The target is the antitoxin component of a bacterial toxin-antitoxin system: MNGGHITPVHPGEVLKDELEETGISQPALAKHIGVLPEIISEICRGRQGINPEMAVRLSRALGGTPQFWLNLQNNWELSQLSYDNFDNIKRIAA

The starting binder is a nanobody, numbered sequentially along its chain: QVQLQESGGGLVQPGGSLRLSCAASGFTFSKSAMSWVRQAPGEGREWVSYISSSGDHTYYARSVKGRFTIARDNVKNTLYLLMDSLKSDDTAVYYCARIRYSVRSDIVTVHWGQGTQVTVSS

All structures and binding outcomes here are predictions from computer models, not measurements.

## Round 1: p.Ser52Tyr

The CDR2 substitution p.Ser52Tyr gives a predicted loss against the starting design. Ser52 only grazes target Glu13. A bulky ring may not fit there, but the variant cannot be placed reliably enough to tell.

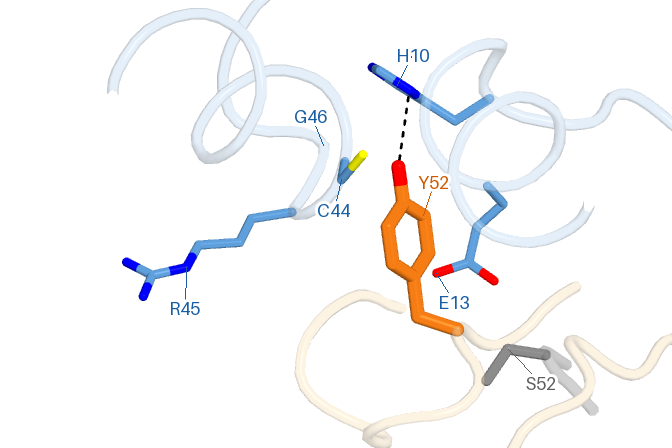
Position 52 in p.Ser52Tyr, with the old side chain gray, the new one orange, and target residues including Glu13 and Arg45 blue. The close-ups each come from a single predicted structure, whose polar contacts are dashed; a bond that most other predictions lack is treated as absent in the text.

## Round 2: p.Ser35Phe

In CDR1, p.Ser35Phe brings a predicted loss. Neither side chain makes steady contact with the target, yet the binder shifts and its His57 loses contacts with target Glu13 and Arg45. The added bulk probably acts indirectly.

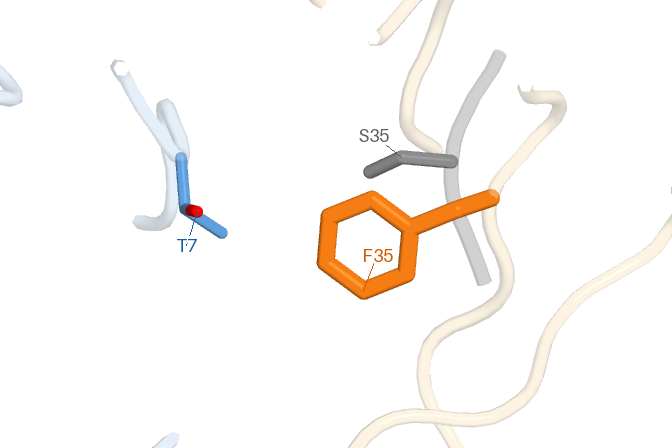
The p.Ser35Phe substitution beside target Thr7.

## Round 3: p.Val103Ile and p.Asp106Asn

Pairing p.Val103Ile with p.Asp106Asn in CDR3 yields a predicted loss. Isoleucine keeps valine's packing against target Glu18, Phe68 and Trp69, but asparagine drops aspartate's hydrogen bonds to target Thr65. Binder His57 and Tyr59 also lose their bonds to target Glu13. Neither substitution can be blamed alone.

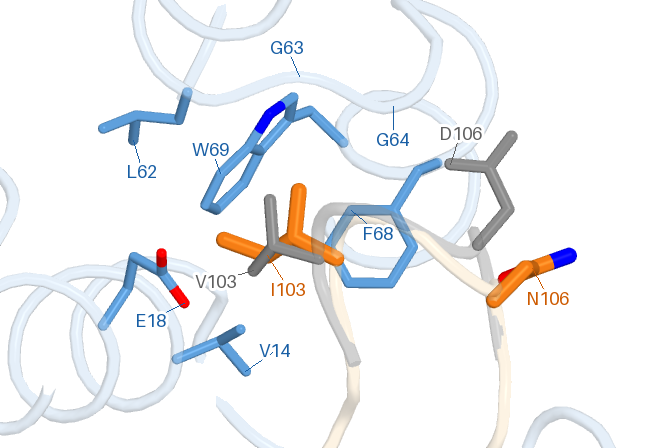
Substitutions p.Val103Ile and p.Asp106Asn near target Glu18, Gly64, Phe68 and Trp69.

## Round 4: p.His57Asn

With p.His57Asn in CDR2, the result is a predicted loss. Histidine hydrogen-bonds to target Glu13 and rests against target Arg45, whereas the smaller asparagine hardly reaches either. Binder Tyr59 also lets go of Glu13, suggesting that these contacts support one another.

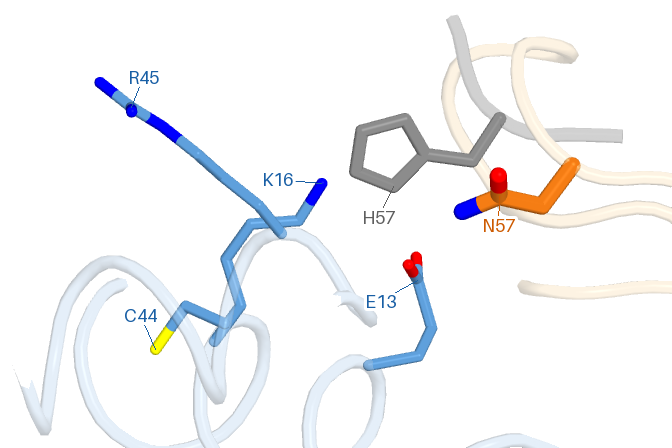
The p.His57Asn substitution with target Glu13, Lys16 and Arg45.

## Round 5: p.Ile107Leu

The CDR3 substitution p.Ile107Leu leaves predicted binding about unchanged and is not kept. Both isomers merely brush target Phe68, so moving the branch point has little contact to alter.

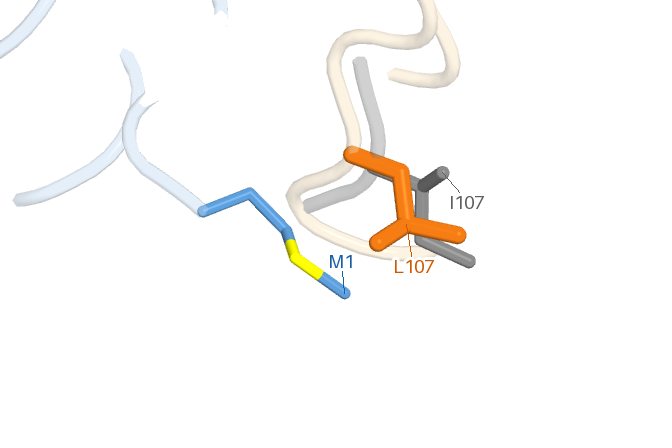
The p.Ile107Leu substitution beside target Met1.

## Round 6: p.Tyr50Trp and p.Tyr59Phe

Together, p.Tyr50Trp and p.Tyr59Phe in CDR2 produce a predicted loss. Trp50 still lies against target Val9 and Glu13 and adds Trp76, while Phe59 lacks the hydroxyl that bonds to Glu13. The binder shifts, its Ser53 engaging Glu13 as His57 releases it. Even swaps between aromatic residues can rearrange an interface.

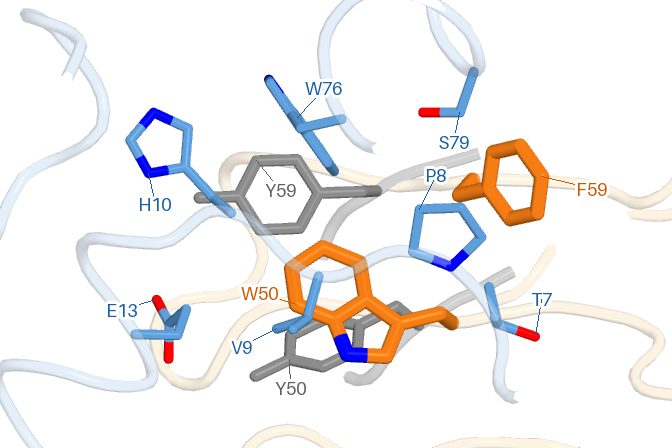
Substitutions p.Tyr50Trp and p.Tyr59Phe near target Pro8, Val9, Glu13 and Trp76.

## Round 7: p.Ser35His and p.Val108Leu

Combining p.Ser35His in CDR1 with p.Val108Leu in CDR3 causes a large predicted loss. Ser35 has no steady target partner, and Val108 only skims target Phe68. The variant has no dependable placement, so contacts cannot explain the result.

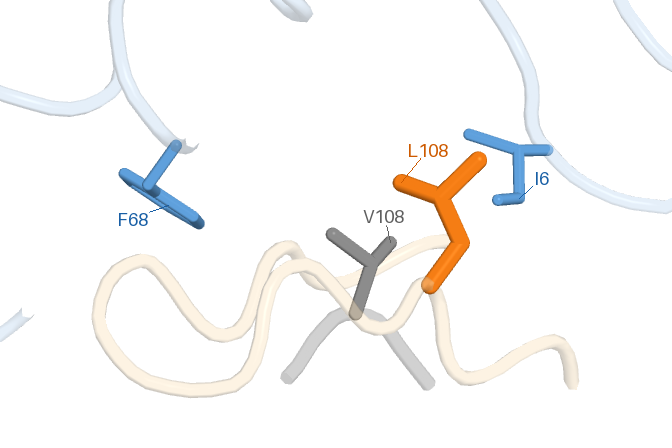
The p.Val108Leu substitution, overlaid on the earlier design's pose, near target Ile6 and Phe68.

## Round 8: p.Asp56His

For p.Asp56His in CDR2, the outcome is a predicted loss. Negatively charged aspartate forms a salt bridge with target Lys16, whereas histidine finds no lasting partner, so the charge pair probably matters. Binder Tyr59 also loses its hold on target Glu13.

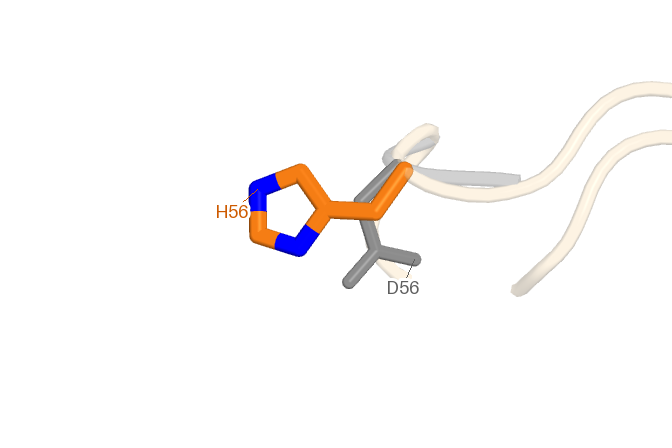
The p.Asp56His substitution, with the old binder overlaid on the new pose.

## Round 9: p.Val108Ile

In CDR3, p.Val108Ile is predicted to be about neutral. Isoleucine's extra carbon turns a glancing contact with target Phe68 into packing, without evident benefit. The starting design remains the running best.

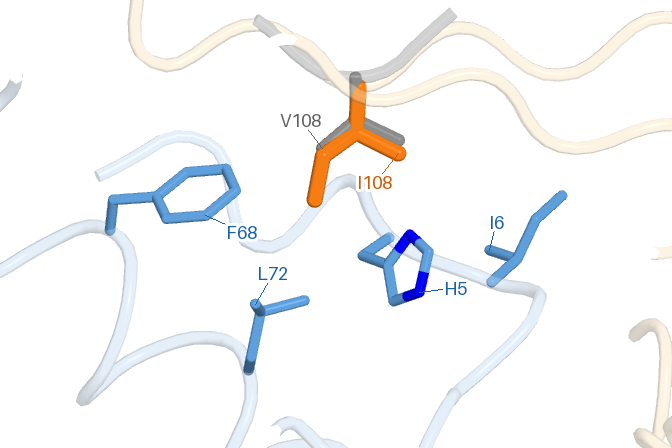
The p.Val108Ile substitution among target His5, Ile6, Phe68 and Leu72.

## Round 10: p.Ser52Asn

The CDR2 substitution p.Ser52Asn gives a predicted gain and becomes the running best. Where serine scarcely reaches target Glu13, asparagine hydrogen-bonds to it, and binder Tyr59 adds packing against target His10. The amide appears just long enough to donate a bond to the carboxylate.

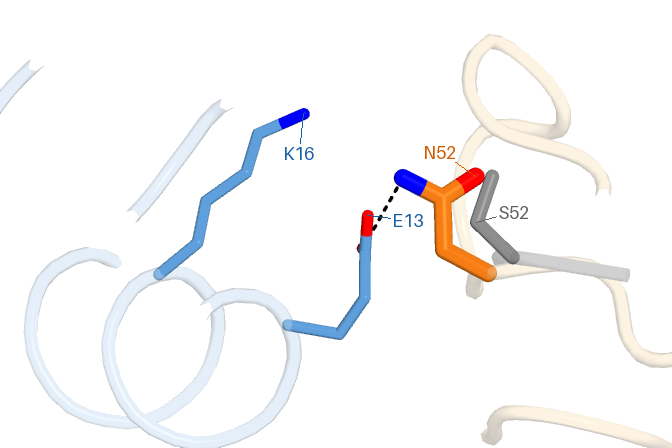
The p.Ser52Asn substitution with target Glu13 and Lys16.

## Round 11: p.Asn52Gln

Lengthening that side chain through p.Asn52Gln brings a large predicted loss. Glutamine keeps the bond to target Glu13 and adds one to the backbone of target Arg45. However, the binder shifts, and its Asp56 loses the salt bridge to target Lys16. The extra reach seems to buy local contacts at the expense of the wider fit.

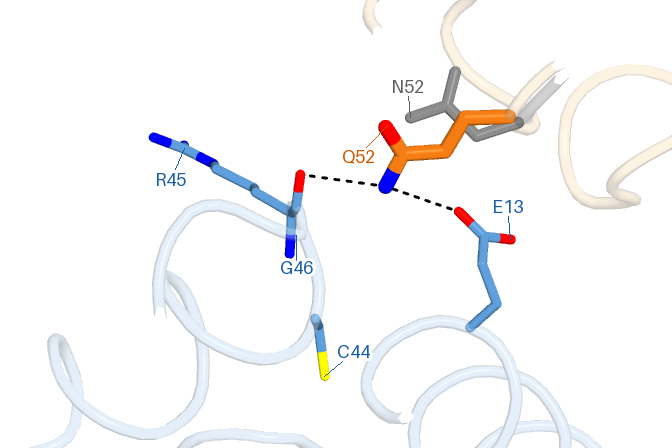
The p.Asn52Gln substitution near target Glu13 and Arg45, with the old binder overlaid on the new pose.

## Round 12: p.Ser53Tyr and p.Asp106Lys

Introducing p.Ser53Tyr in CDR2 and p.Asp106Lys in CDR3 leads to a large predicted loss. Beforehand, Ser53 lightly touches target Asp17 and Asp106 hydrogen-bonds to target Thr65. Added bulk, reversed charge or both could be responsible, but the variant's contacts are too uncertain to interpret.

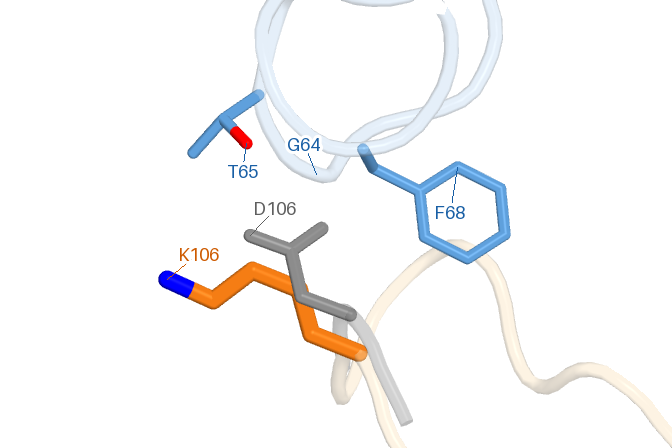
The p.Asp106Lys substitution with target Gly64, Thr65 and Phe68.

## Round 13: p.Asp106Ser

In CDR3, p.Asp106Ser yields a predicted gain and joins Asn52 in the running best. Serine keeps the bond to the backbone of target Thr65 and the packing against Phe68, while giving up contact with Gly64 and the second bond to Thr65. Fewer contacts do not explain a gain, though a small, neutral hydroxyl may cost less to remove from water than a carboxylate.

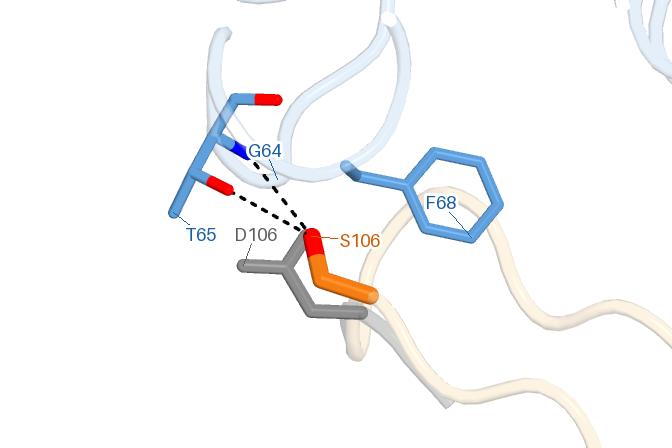
The p.Asp106Ser substitution with target Gly64, Thr65 and Phe68.

## Round 14: p.Val103Arg

With p.Val103Arg in CDR3 comes a large predicted loss. Valine nestles against target Glu18, Phe68 and Trp69. Although arginine could in principle pair with Glu18, no reliable binding arrangement emerges, suggesting that this partly aromatic site does not accommodate a long, charged side chain.

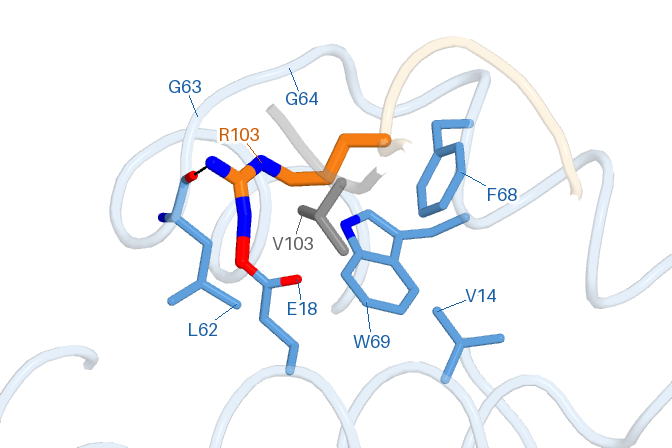
The p.Val103Arg substitution among target Val14, Glu18, Phe68 and Trp69.

## Round 15: p.Tyr50Phe and p.Val108Met

Together, p.Tyr50Phe in CDR2 and p.Val108Met in CDR3 produce a predicted gain, and both enter the running best. Phe50 preserves the packing against target Val9 and Glu13 without a hydroxyl. Flexible Met108 trades faint contacts with target Asn2 and Phe68 for equally faint ones with Thr7 and Val9. These changes offer no clear explanation, and neither substitution earns the credit alone.

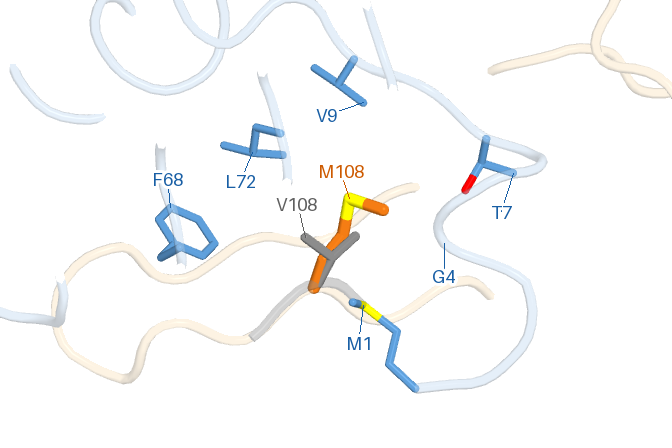
The p.Val108Met substitution among target Gly4, Thr7, Val9 and Leu72.

## Round 16: p.Val103Arg

Repeated on the updated running best, p.Val103Arg again gives a large predicted loss. Valine here sits against target Glu18 and Trp69, and the arginine variant still cannot be positioned with confidence. The repetition supports a mismatch at the site itself.

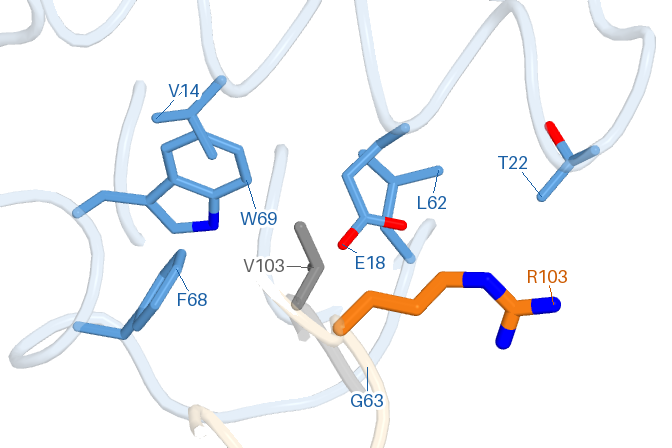
The p.Val103Arg substitution near target Glu18, Thr22, Leu62 and Trp69.

## Round 17: p.Tyr59Ile

The CDR2 substitution p.Tyr59Ile results in a large predicted loss. Tyrosine lies against target His10, Glu13 and Trp76 and hydrogen-bonds to Glu13, while isoleucine meets only Pro8 and Trp76. The binder shifts and sheds framework contacts with target Ile6, Ser79 and Ser82, so tyrosine probably helps set its orientation.

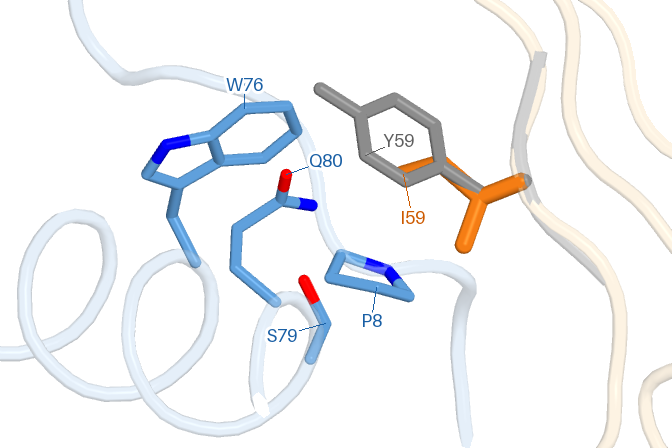
The p.Tyr59Ile substitution near target Pro8 and Trp76, with the old binder overlaid on the new pose.

## Round 18: p.Asp56Tyr and p.Met108Ile

Pairing p.Asp56Tyr in CDR2 with p.Met108Ile in CDR3 brings a large predicted loss. Tyr56 forfeits the salt bridge to target Lys16, and Ile108, like methionine, makes only light contacts, now with target Phe68 and Leu72. Framework packing against target Ile6 also disappears. The broken bridge echoes round 8, but the two substitutions' effects are not separated.

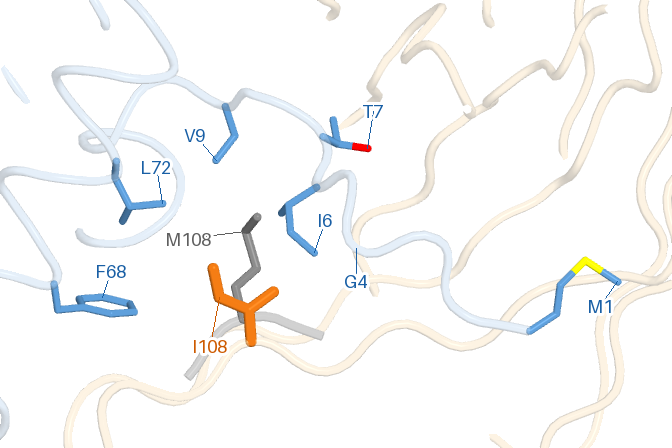
The p.Met108Ile substitution among target Ile6, Thr7, Phe68 and Leu72.

## Round 19: p.Tyr59Gly and p.Ser102Tyr

Combining p.Tyr59Gly in CDR2 with p.Ser102Tyr in CDR3 causes a large predicted loss. Glycine has no side chain to meet target His10, Glu13 or Trp76, and Tyr102 finds no steady partner where serine grazes target Phe68. The binder moves, its Arg100 gaining a salt bridge to target Glu21 while its Asp56 loses the one to Lys16.

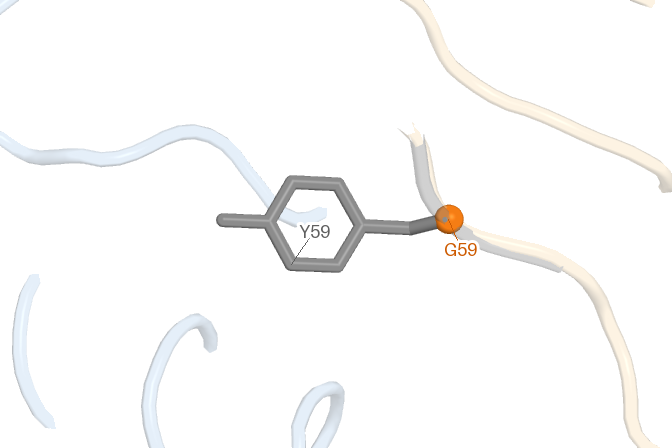
The p.Tyr59Gly substitution, with the old binder overlaid on the new pose.

## The resulting design

The overall best carries p.Tyr50Phe, p.Ser52Asn, p.Asp106Ser and p.Val108Met. It shows a large predicted gain over the start, with a confidently modeled interface.

Its sequence is: QVQLQESGGGLVQPGGSLRLSCAASGFTFSKSAMSWVRQAPGEGREWVSFINSSGDHTYYARSVKGRFTIARDNVKNTLYLLMDSLKSDDTAVYYCARIRYSVRSSIMTVHWGQGTQVTVSS

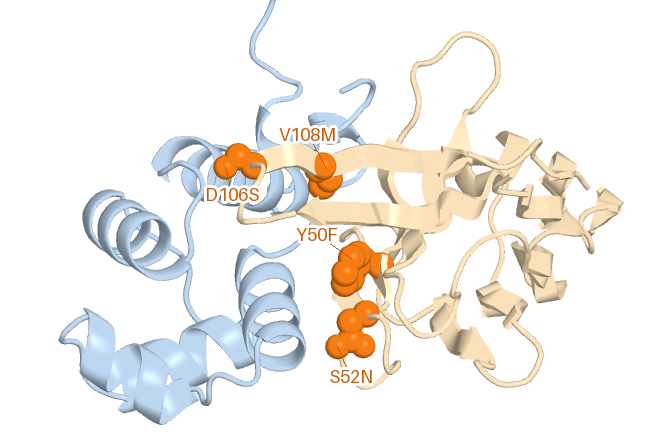
The final complex, with the target pale blue, the binder pale orange and the substituted side chains as orange spheres.

## What this target wants

The predictions favor a CDR2 that surrounds target Glu13 with hydrogen bonds from Asn52, His57 and Tyr59, sets an aromatic ring at position 50 against target Val9, and pairs Asp56 with target Lys16. In CDR3, they favor compact, nonpolar Val103 against target Trp69 and small, polar Ser106 at the backbone of target Thr65. Binder Tyr101 and framework Arg45, Trp47 and Trp112 add packing, though none is varied here.

The modeled outcomes argue against bulk at binder position 35, side chains longer than asparagine at 52, arginine at 103, and removing the charge at 56 or the rings at 57 and 59. Positions 107 and 108 appear more tolerant of hydrophobic swaps. Extra contacts alone do not ensure a predicted gain, especially when they displace existing ones.